# Side-chain swaps in an antibody Fv against ribosome-binding factor A

The target was ribosome-binding factor A from Planctomycetota, possibly just one domain of it.

Target sequence: MRRRSLQIASNIQRELQNRLARGLSDPRIKGLITVTRVELSDDLKHAKAFISVMPDQHAKLTMHGLTSATGKLRREVMDRIHIKEMPTLRFVYDEGHKAQMEVMALLEKDRQQREERQPSDAEDPEA

Starting Fv, with VH and VL each numbered sequentially: VH: EVQLQESGPSLVKPSQTLSLTCSVTGDSMSRGFYNWIRKFPGNKLEYMGYIHGRTSHYYNPSLKSRISITRDTSKNQYYLQLNSVTTEDTATYYCARDRLRTDERYWGQGTTLTVSS VL: DVLMTQTPLSLPVSLGDQASISCRSSQSLVDSDGDTDLEWYLQKPGQSPKLLIYKASNRYSGVPDRFSGSGSGTDFTLKISRVEAEDLGVYYCFQNEFEPFTFGAGTKLELK

In silico complex, binder last:
């Protein structure tokens, strides 16, 4: 991957994450939204923004809302960064990040279930 | 005060390329959205696209294979090119500028272009 | 594309009448910041479109207070409390939330 391509992708990711952190008013968009990475095509004309949504139950509607807002979000990002040509923007759900978050949730449930099986234990298991 | 003015031919033959210029006066071309809009006979308006910054653009999908919007910062001008025109491209063409975060809107006076053999 | 439906397409009036023009969008125009991205324009014969109302209800600078816009979501209204001769022409609603931006078909305000 070329250095220029990585720099452009990082700038888009940062500005897009900053904008999403301010919140969006579309009622379909819920949960904690993370831009996990941005990928550029070889010609630098097309960008995919990979999206994680937590909790997962909000993912489908959130992705619909983000897709509907794509043009507005692209205009806001291009107005804030300095590049020769702003790529087209497309949102893609990050299946790899979803799997990681599911593992973390299972580990937390297992920890909670161990605490429930030992409710009267005076010793703190996490010491 | 900012003013926009369209210029170009008033008549183009079918299959040729339509080329129009928007001249901006009263302000240097700054960051903003520089748009093209057209009005057909019968008063229907159609948004065509914009240019932002040096080459960042958006084109209406109905025109995307035929349209190009470019700019020349040294001349304070931006341009519309529409390839392979037909009589359905007969319209009054407007250039217009807007910016995010302001309510200011500037429109040119419009220029009527007829596509006819 | 977002469909913008204006009614009526022709609105004959007498000077001094109240006029009301409706615009309906095929989807909500509330943007990511909570603003409603709906504008109203007037185009008089031989002139370019002039902005009257932005963000559904805000009058543009220099627009008389007899013009008012209302609505949010998908259903919008432009009202003129007392029509004057200078108000005659074609009114368009316009959405600038979703690309491609789209106009209503227009409402011609004309004398009876």
């Amino acid at each position: 991957m070329r250095r220029r391509s990585l720099q452009i992708a990082s700038n888009i990711q940062r500005e897009l994450q900053n904008r999403l952190a301010r919140g969006l008013s579309d009622p379909r968009i819920k949960g904690l939204i993370t831009v996990t990475r941005v990928e550029l095509s070889d010609d630098l004309k097309h960008a995919k923004a990979f999206i994680s949504v937590m909790p997962d139950q909000h993912a489908k509607l959130t992705m619909h809302g983000l897709t509907s807002a794509t043009g507005k979000l692209r205009r806001e990002v291009m107005d804030r960064i300095h590049i020769k040509e702003m790529p087209t923007l497309r949102f893609v759900y990050d299946e790899g990040h979803k799997a990681q978050m599911e593992v973390m949730a299972l580990l937390e449930k297992d920890r909670q279930q161990r605490e429930e099986r030992q409710p009267s234990d005076a010793e703190d298991p996490e010491a | 005060e900012v003013q926009l003015q369209e210029s170009g031919p008033s008549l183009v033959k079918p299959s040729q390329t339509l080329s129009l210029t928007c001249s901006v006066t009263g302000d240097s071309m700054s960051r903003g959205f520089y748009n093209w809009i057209r009005k057909f006979p019968g008063n229907k308006l159609e948004y065509m696209g914009y240019i932002h910054g040096r080459t960042s653009h958006y084109y209406n999908p109905s025109l995307k294979s035929r349209i190009s919007i470019t700019r020349d910062t040294s001349k304070n001008q931006y341009y519309l090119q529409l390839n392979s025109v037909t009589t359905e491209d007969t319209a009054t063409y407007y250039c217009a500028r807007d910016r995010l975060r302001t309510d200011e809107r500037y429109w040119g006076q419009g220029t009527t272009l007829t596509v006819s053999s | 594309d977002v469909l913008m439906t204006q009614t009526p397409l022709s609105l004959p009036v007498s000077l001094g009448d109240q006029a009301s023009i409706s615009c309906r969008s095929s989807q909500s125009l509330v943007d990511s910041d909570g603003d409603t991205d709906l504008e109203w324009y007037l185009q008089k014969p031989g002139q370019s479109p002039k902005l009257l109302i932005y963000k559904a209800s805000n009058r543009y600078s220099g627009v008389p207070d007899r013009f008012s816009g209302s609505g949010s979501g998908t259903d919008f209204t432009l009202k003129i409390s007392r029509v004057e001769a200078e108000d005659l022409g074609v009114y368009y609603c316009f959405q600038n939330e979703f690309e491609p931006f789209t106009f209503g078909a227009g409402t011609k305000l004309e004398l009876k």

All structures and binding outcomes here were computed predictions, with no measurements behind them.

## 1. VL Asp33→Tyr

The VL Asp33→Tyr mutant was predicted to lose a great deal of affinity relative to the parent sequence. In CDR-L1, Asp33 had formed a salt bridge with target Arg19, although it also lay near the like-charged Glu76. The mutant could not be placed reliably on the target. Trading that salt bridge for a bulky, neutral ring probably cost more than relieving the repulsion gained.

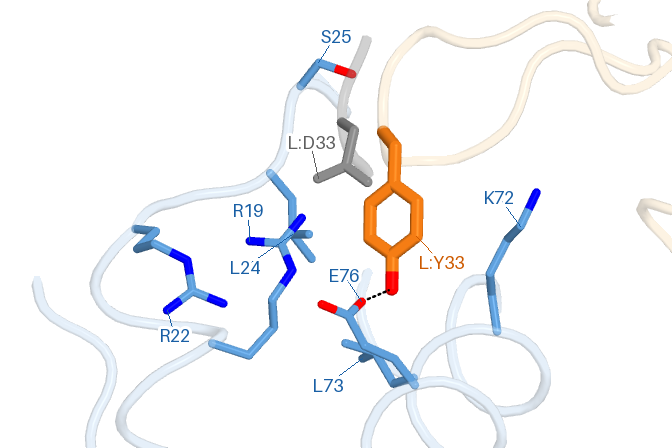
VL Asp33→Tyr near target Arg19 and Glu76, with the old side chain gray, the new one orange and target residues blue. The close-ups each come from a single predicted structure, whose polar contacts are dashed; only those that persist from model to model count as bonds in the text.

## 2. VH Arg54→Glu

VH Arg54→Glu sent predicted binding up. This CDR-H2 arginine had only grazed Lys84 in a target loop, whereas the glutamate rested against it. No salt bridge appeared, but replacing a positive charge with a negative one beside a lysine plausibly made the approach easier. Glu54 became part of the parent sequence.

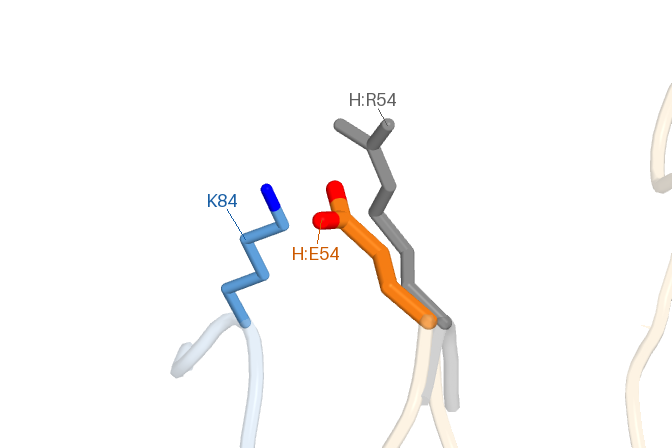
VH Arg54→Glu beside target Lys84.

## 3. VH His57→Tyr

The Fv carrying VH His57→Tyr underperformed the parent sequence in predicted binding. Both residues hydrogen-bonded to target Arg74 through their CDR-H2 backbone, so the contacts did not explain the decline. His57 stayed.

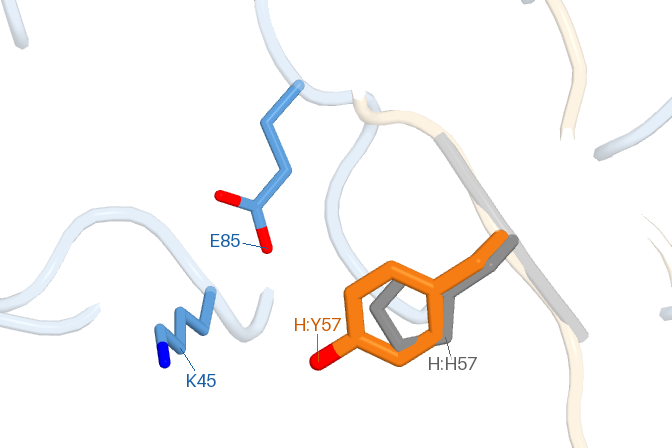
VH His57→Tyr with target Lys45 and Glu85.

## 4. VH Tyr50→Phe

For VH Tyr50→Phe, the predicted call was sharply reduced binding. Tyr50, in CDR-H2, had hydrogen-bonded to Arg74 and leaned on Arg75 and Met78, all on one target helix. The mutant gave no trustworthy complex. Because phenylalanine keeps the ring and lacks only the hydroxyl, the hydrogen bond was the likeliest missing piece. Tyr50 was retained.

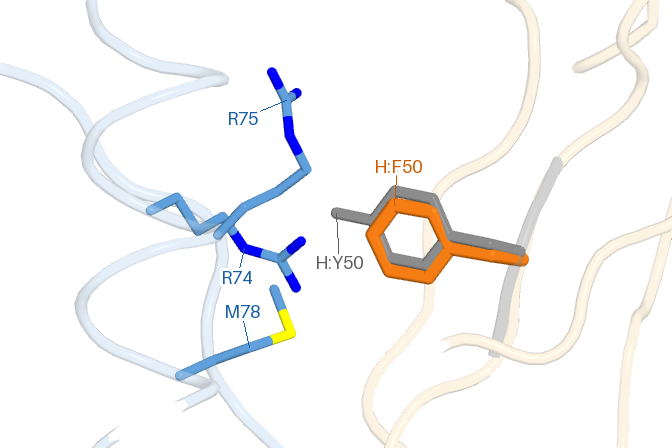
VH Tyr50→Phe with target Arg74, Arg75 and Met78.

## 5. VH Phe33→His

Here VH Phe33→His lowered modelled binding by a wide margin. The CDR-H1 phenylalanine had lain against target Arg75 and Met78, and with histidine the binding position became uncertain. A smaller, more polar ring was presumably a poorer partner for methionine and the hydrocarbon stretch of arginine. The swap was dropped.

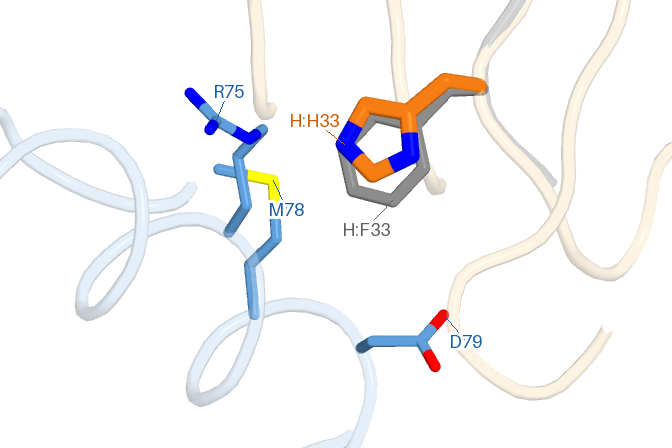
VH Phe33→His, with the mutant laid onto the earlier design's pose, near target Arg75, Met78 and Asp79.

## 6. VH Tyr58→Glu

VH Tyr58→Glu made the Fv far less sticky toward the target in the prediction. Tyr58, in CDR-H2, had only brushed target Arg74, yet no dependable complex emerged with glutamate. So light a contact did not account for the loss, though the ring may have supported the antibody's own structure. Tyr58 remained.

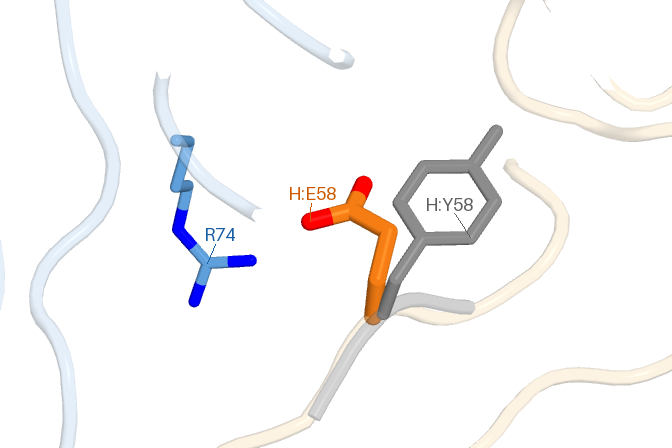
VH Tyr58→Glu beside target Arg74.

## 7. VH Leu100→Gln

The VH Leu100→Gln mutant was expected to give up much of its affinity. From CDR-H3, Leu100 had nestled against Arg75, Glu76 and Asp79 on the target helix, while the mutant had no convincing placement. Charged residues also offer nonpolar carbon surfaces, and compact leucine probably fitted these better than a polar amide could. The parent sequence was unchanged.

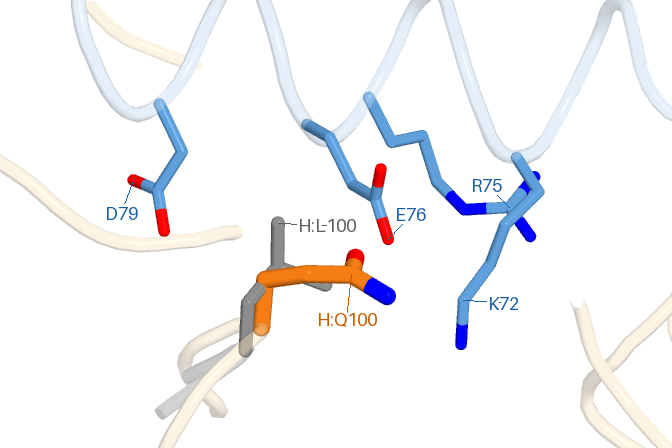
VH Leu100→Gln with target Lys72, Arg75, Glu76 and Asp79.

## 8. VL Asp31→Glu

With VL Asp31→Glu, computed binding went steeply down. Asp31, in CDR-L1, had lain against target Lys72 and formed a salt bridge with it, while its backbone hydrogen-bonded to Ser25. The mutant's placement was unreliable. Since the charge was conserved, the extra methylene may have pushed the carboxylate out of position. Asp31 was kept.

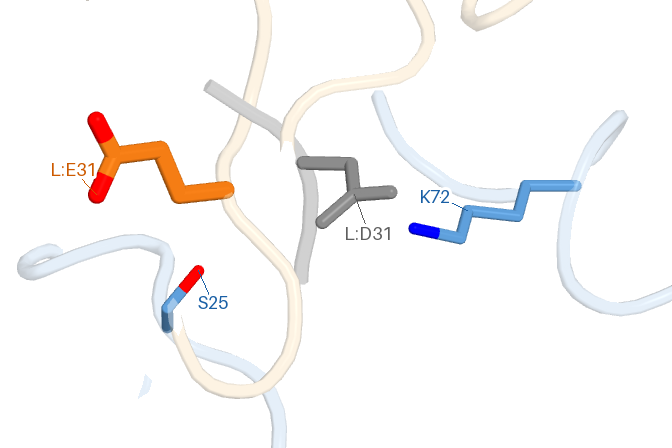
VL Asp31→Glu with target Ser25 and Lys72.

## 9. VL Asp33→Pro

Carrying VL Asp33→Pro, the Fv fell short of the parent sequence in predicted binding. Proline gave up the salt bridge to target Arg19 and made no lasting contact of its own. Neighbouring VL Ser32 also lost its hydrogen bond to Arg19 and its backbone pairing with Ser25, suggesting that CDR-L1 had shifted.

New packing of VH Phe33 on target Asp79, VL Val30 on Ser25 and VL Glu97 on Lys72 did not compensate. Both replacements for VL Asp33 had removed its charge and fared worse, pointing to the Arg19 salt bridge as worth having. The aspartate stayed.

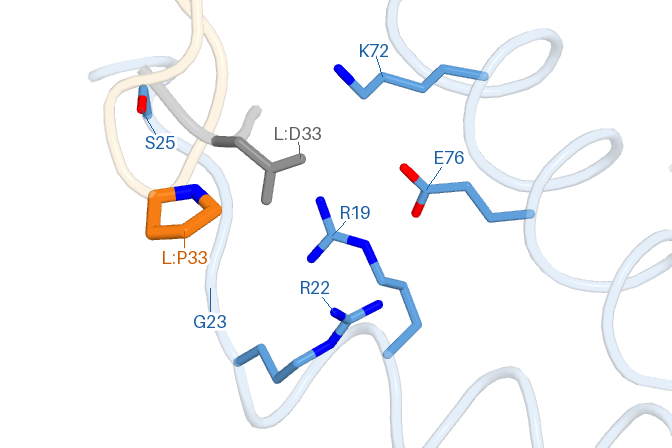
VL Asp33→Pro with target Arg19, Ser25, Lys72 and Glu76.

## 10. VH Glu54→Trp

The prediction for VH Glu54→Trp was a large reduction in binding. Where glutamate had rested on target Lys84, tryptophan hydrogen-bonded to the backbone of Met78 and Ile81 and pressed against His82. Meanwhile, VH His57 lost its backbone hydrogen bond to Arg74. The big ring may have found its new partners at the expense of how CDR-H2 sat, while also forfeiting a helpful negative charge. Glu54 was retained.

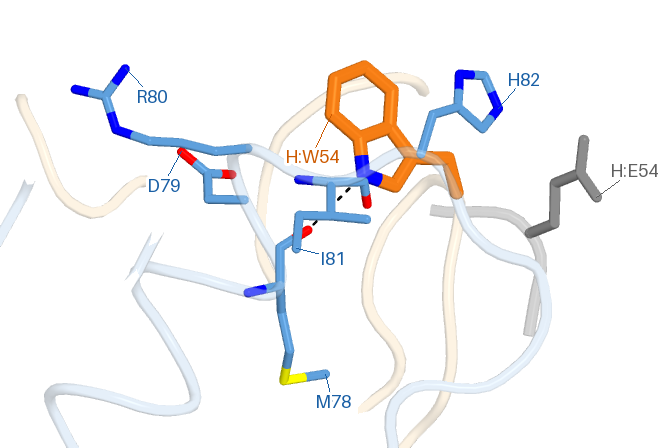
VH Glu54→Trp, with the old binder laid onto the new pose, near target Met78, Ile81 and His82.

## 11. VL Ser32→Thr

Here VL Ser32→Thr raised predicted binding. In CDR-L1, serine had hydrogen-bonded to target Arg19, touched Leu24 and paired backbones with Ser25. Threonine preserved these, added hydrogen bonds to Glu76 and, through its backbone, to Arg19, and also packed against Lys72 and Leu73.

A separate backbone hydrogen bond to Ser25 disappeared, as did VL Asp31's packing against Lys72. On balance, the added methyl seemed to fill space between the target's loop and helix while the hydroxyl remained available for bonding. Thr32 joined the parent sequence.

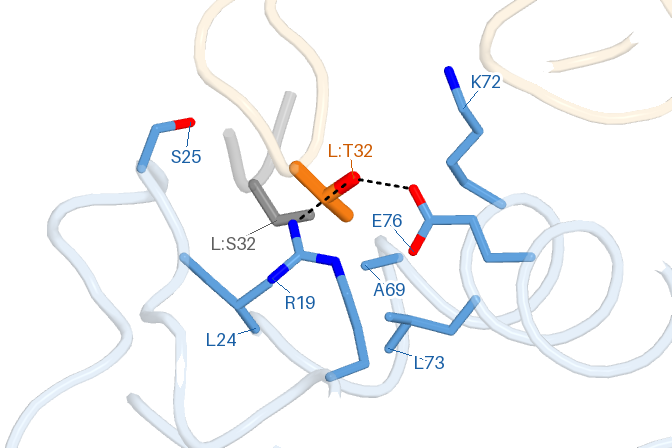
VL Ser32→Thr among target Arg19, Leu24, Ser25, Lys72, Leu73 and Glu76.

## 12. VH Leu100→Tyr

VH Leu100→Tyr left the Fv much less sticky in the model. By this point leucine lay against target Glu76 and Asp79. Tyrosine touched both, reached Lys72 and Arg75, and hydrogen-bonded to Glu76, while VL Asp31 regained its packing on Lys72.

However, VH Arg101 lost a salt bridge with target Asp79, along with an unfavorable proximity to Arg80. The larger ring may have displaced CDR-H3. Together with the glutamine result, this suggested that the site preferred a compact nonpolar side chain, and Leu100 stayed.

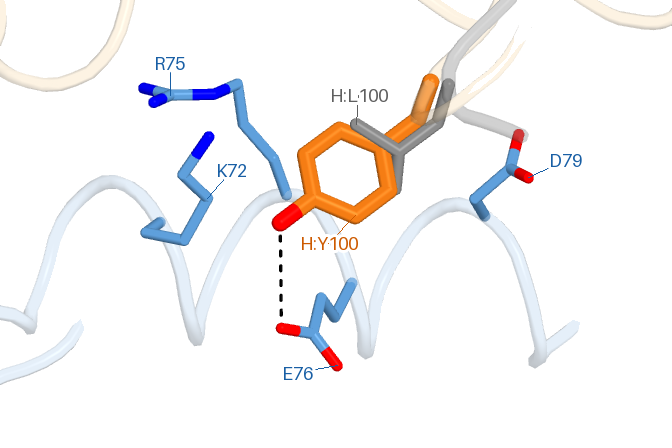
VH Leu100→Tyr with target Lys72, Arg75, Glu76 and Asp79.

## 13. VH Ser56→Val

The VH Ser56→Val mutant was predicted to suffer a heavy loss of affinity. Ser56, in CDR-H2, had sat against target Met86 and hydrogen-bonded to its backbone. No credible complex was found with valine, which has no hydroxyl to make that bond and whose branching may have crowded the target loop. The swap was discarded.

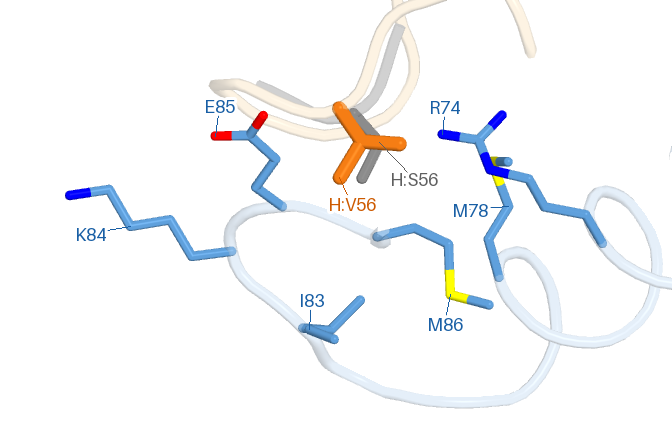
VH Ser56→Val, with the mutant laid onto the earlier design's pose, near target Lys84, Glu85 and Met86.

## 14. VL Glu97→Leu

VL Glu97→Leu moved computed binding up. The CDR-L3 glutamate had formed a salt bridge with target Lys72, whereas leucine packed against that lysine. The backbone hydrogen bond to Arg75 survived. Lys72 still had VL Asp31 and Asp37 as charge partners, so nonpolar contact along its side chain was plausibly worth more than another carboxylate. Leu97 was carried forward.

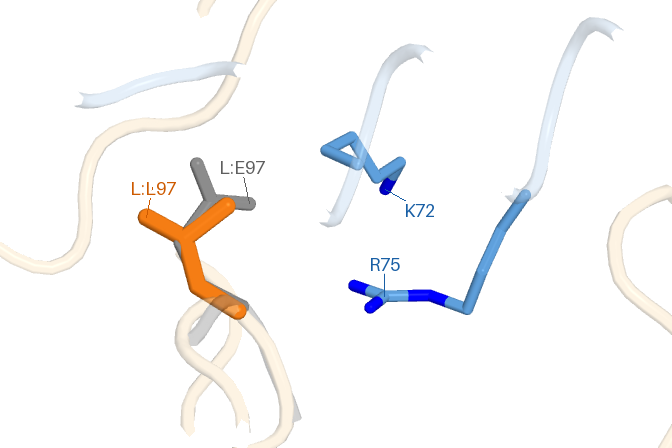
VL Glu97→Leu with target Lys72 and Arg75.

## The resulting design

The best design combined VH Arg54→Glu, VL Ser32→Thr and VL Glu97→Leu. It was predicted to bind far better than the starting Fv, and its interface was modelled with confidence.

Sequence: VH: EVQLQESGPSLVKPSQTLSLTCSVTGDSMSRGFYNWIRKFPGNKLEYMGYIHGETSHYYNPSLKSRISITRDTSKNQYYLQLNSVTTEDTATYYCARDRLRTDERYWGQGTTLTVSS VL: DVLMTQTPLSLPVSLGDQASISCRSSQSLVDTDGDTDLEWYLQKPGQSPKLLIYKASNRYSGVPDRFSGSGSGTDFTLKISRVEAEDLGVYYCFQNLFEPFTFGAGTKLELK

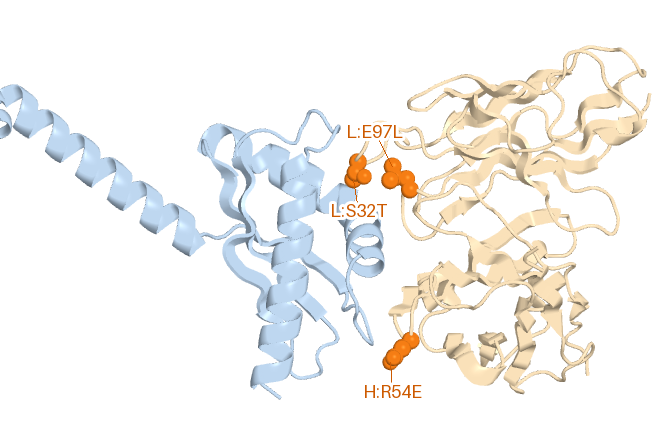
The whole final complex, with the target pale blue, the binder pale orange and side chains that differ from the start as orange spheres.

## What this target wanted from a binder

The predictions favored a close fit along the target helix from Lys72 to Asp79. That meant a nonpolar ring at VH Phe33 against Arg75 and Met78, a hydroxyl-bearing ring at VH Tyr50 for Arg74, and compact hydrophobes at VH Leu100 and VL Leu97. VL Glu99 and Phe101 also met Arg75, and VH His52 met Met78 and Asp79, but these positions went untested.

On one flank, the models preferred short acids at VL Asp31 and Asp33, facing target Lys72 and Arg19, with VL Thr32 between them supplying both a hydroxyl and a methyl. On the other, they preferred an acid at VH Glu54 beside target Lys84 and a small hydrogen-bonding side chain at VH Ser56 for the Met86 backbone.

The predictions argued against large rings at VH 54, VH 100 and VL 33, proline at VL 33, a longer acid at VL 31, more polar residues at VH 33 and 100, and losing the hydroxyl at VH 50 or 56. VH His57 and Tyr58 also did better left alone, for reasons their contacts did not reveal. Extra contacts were no guarantee of better predicted binding, particularly when a neighbouring residue lost its own.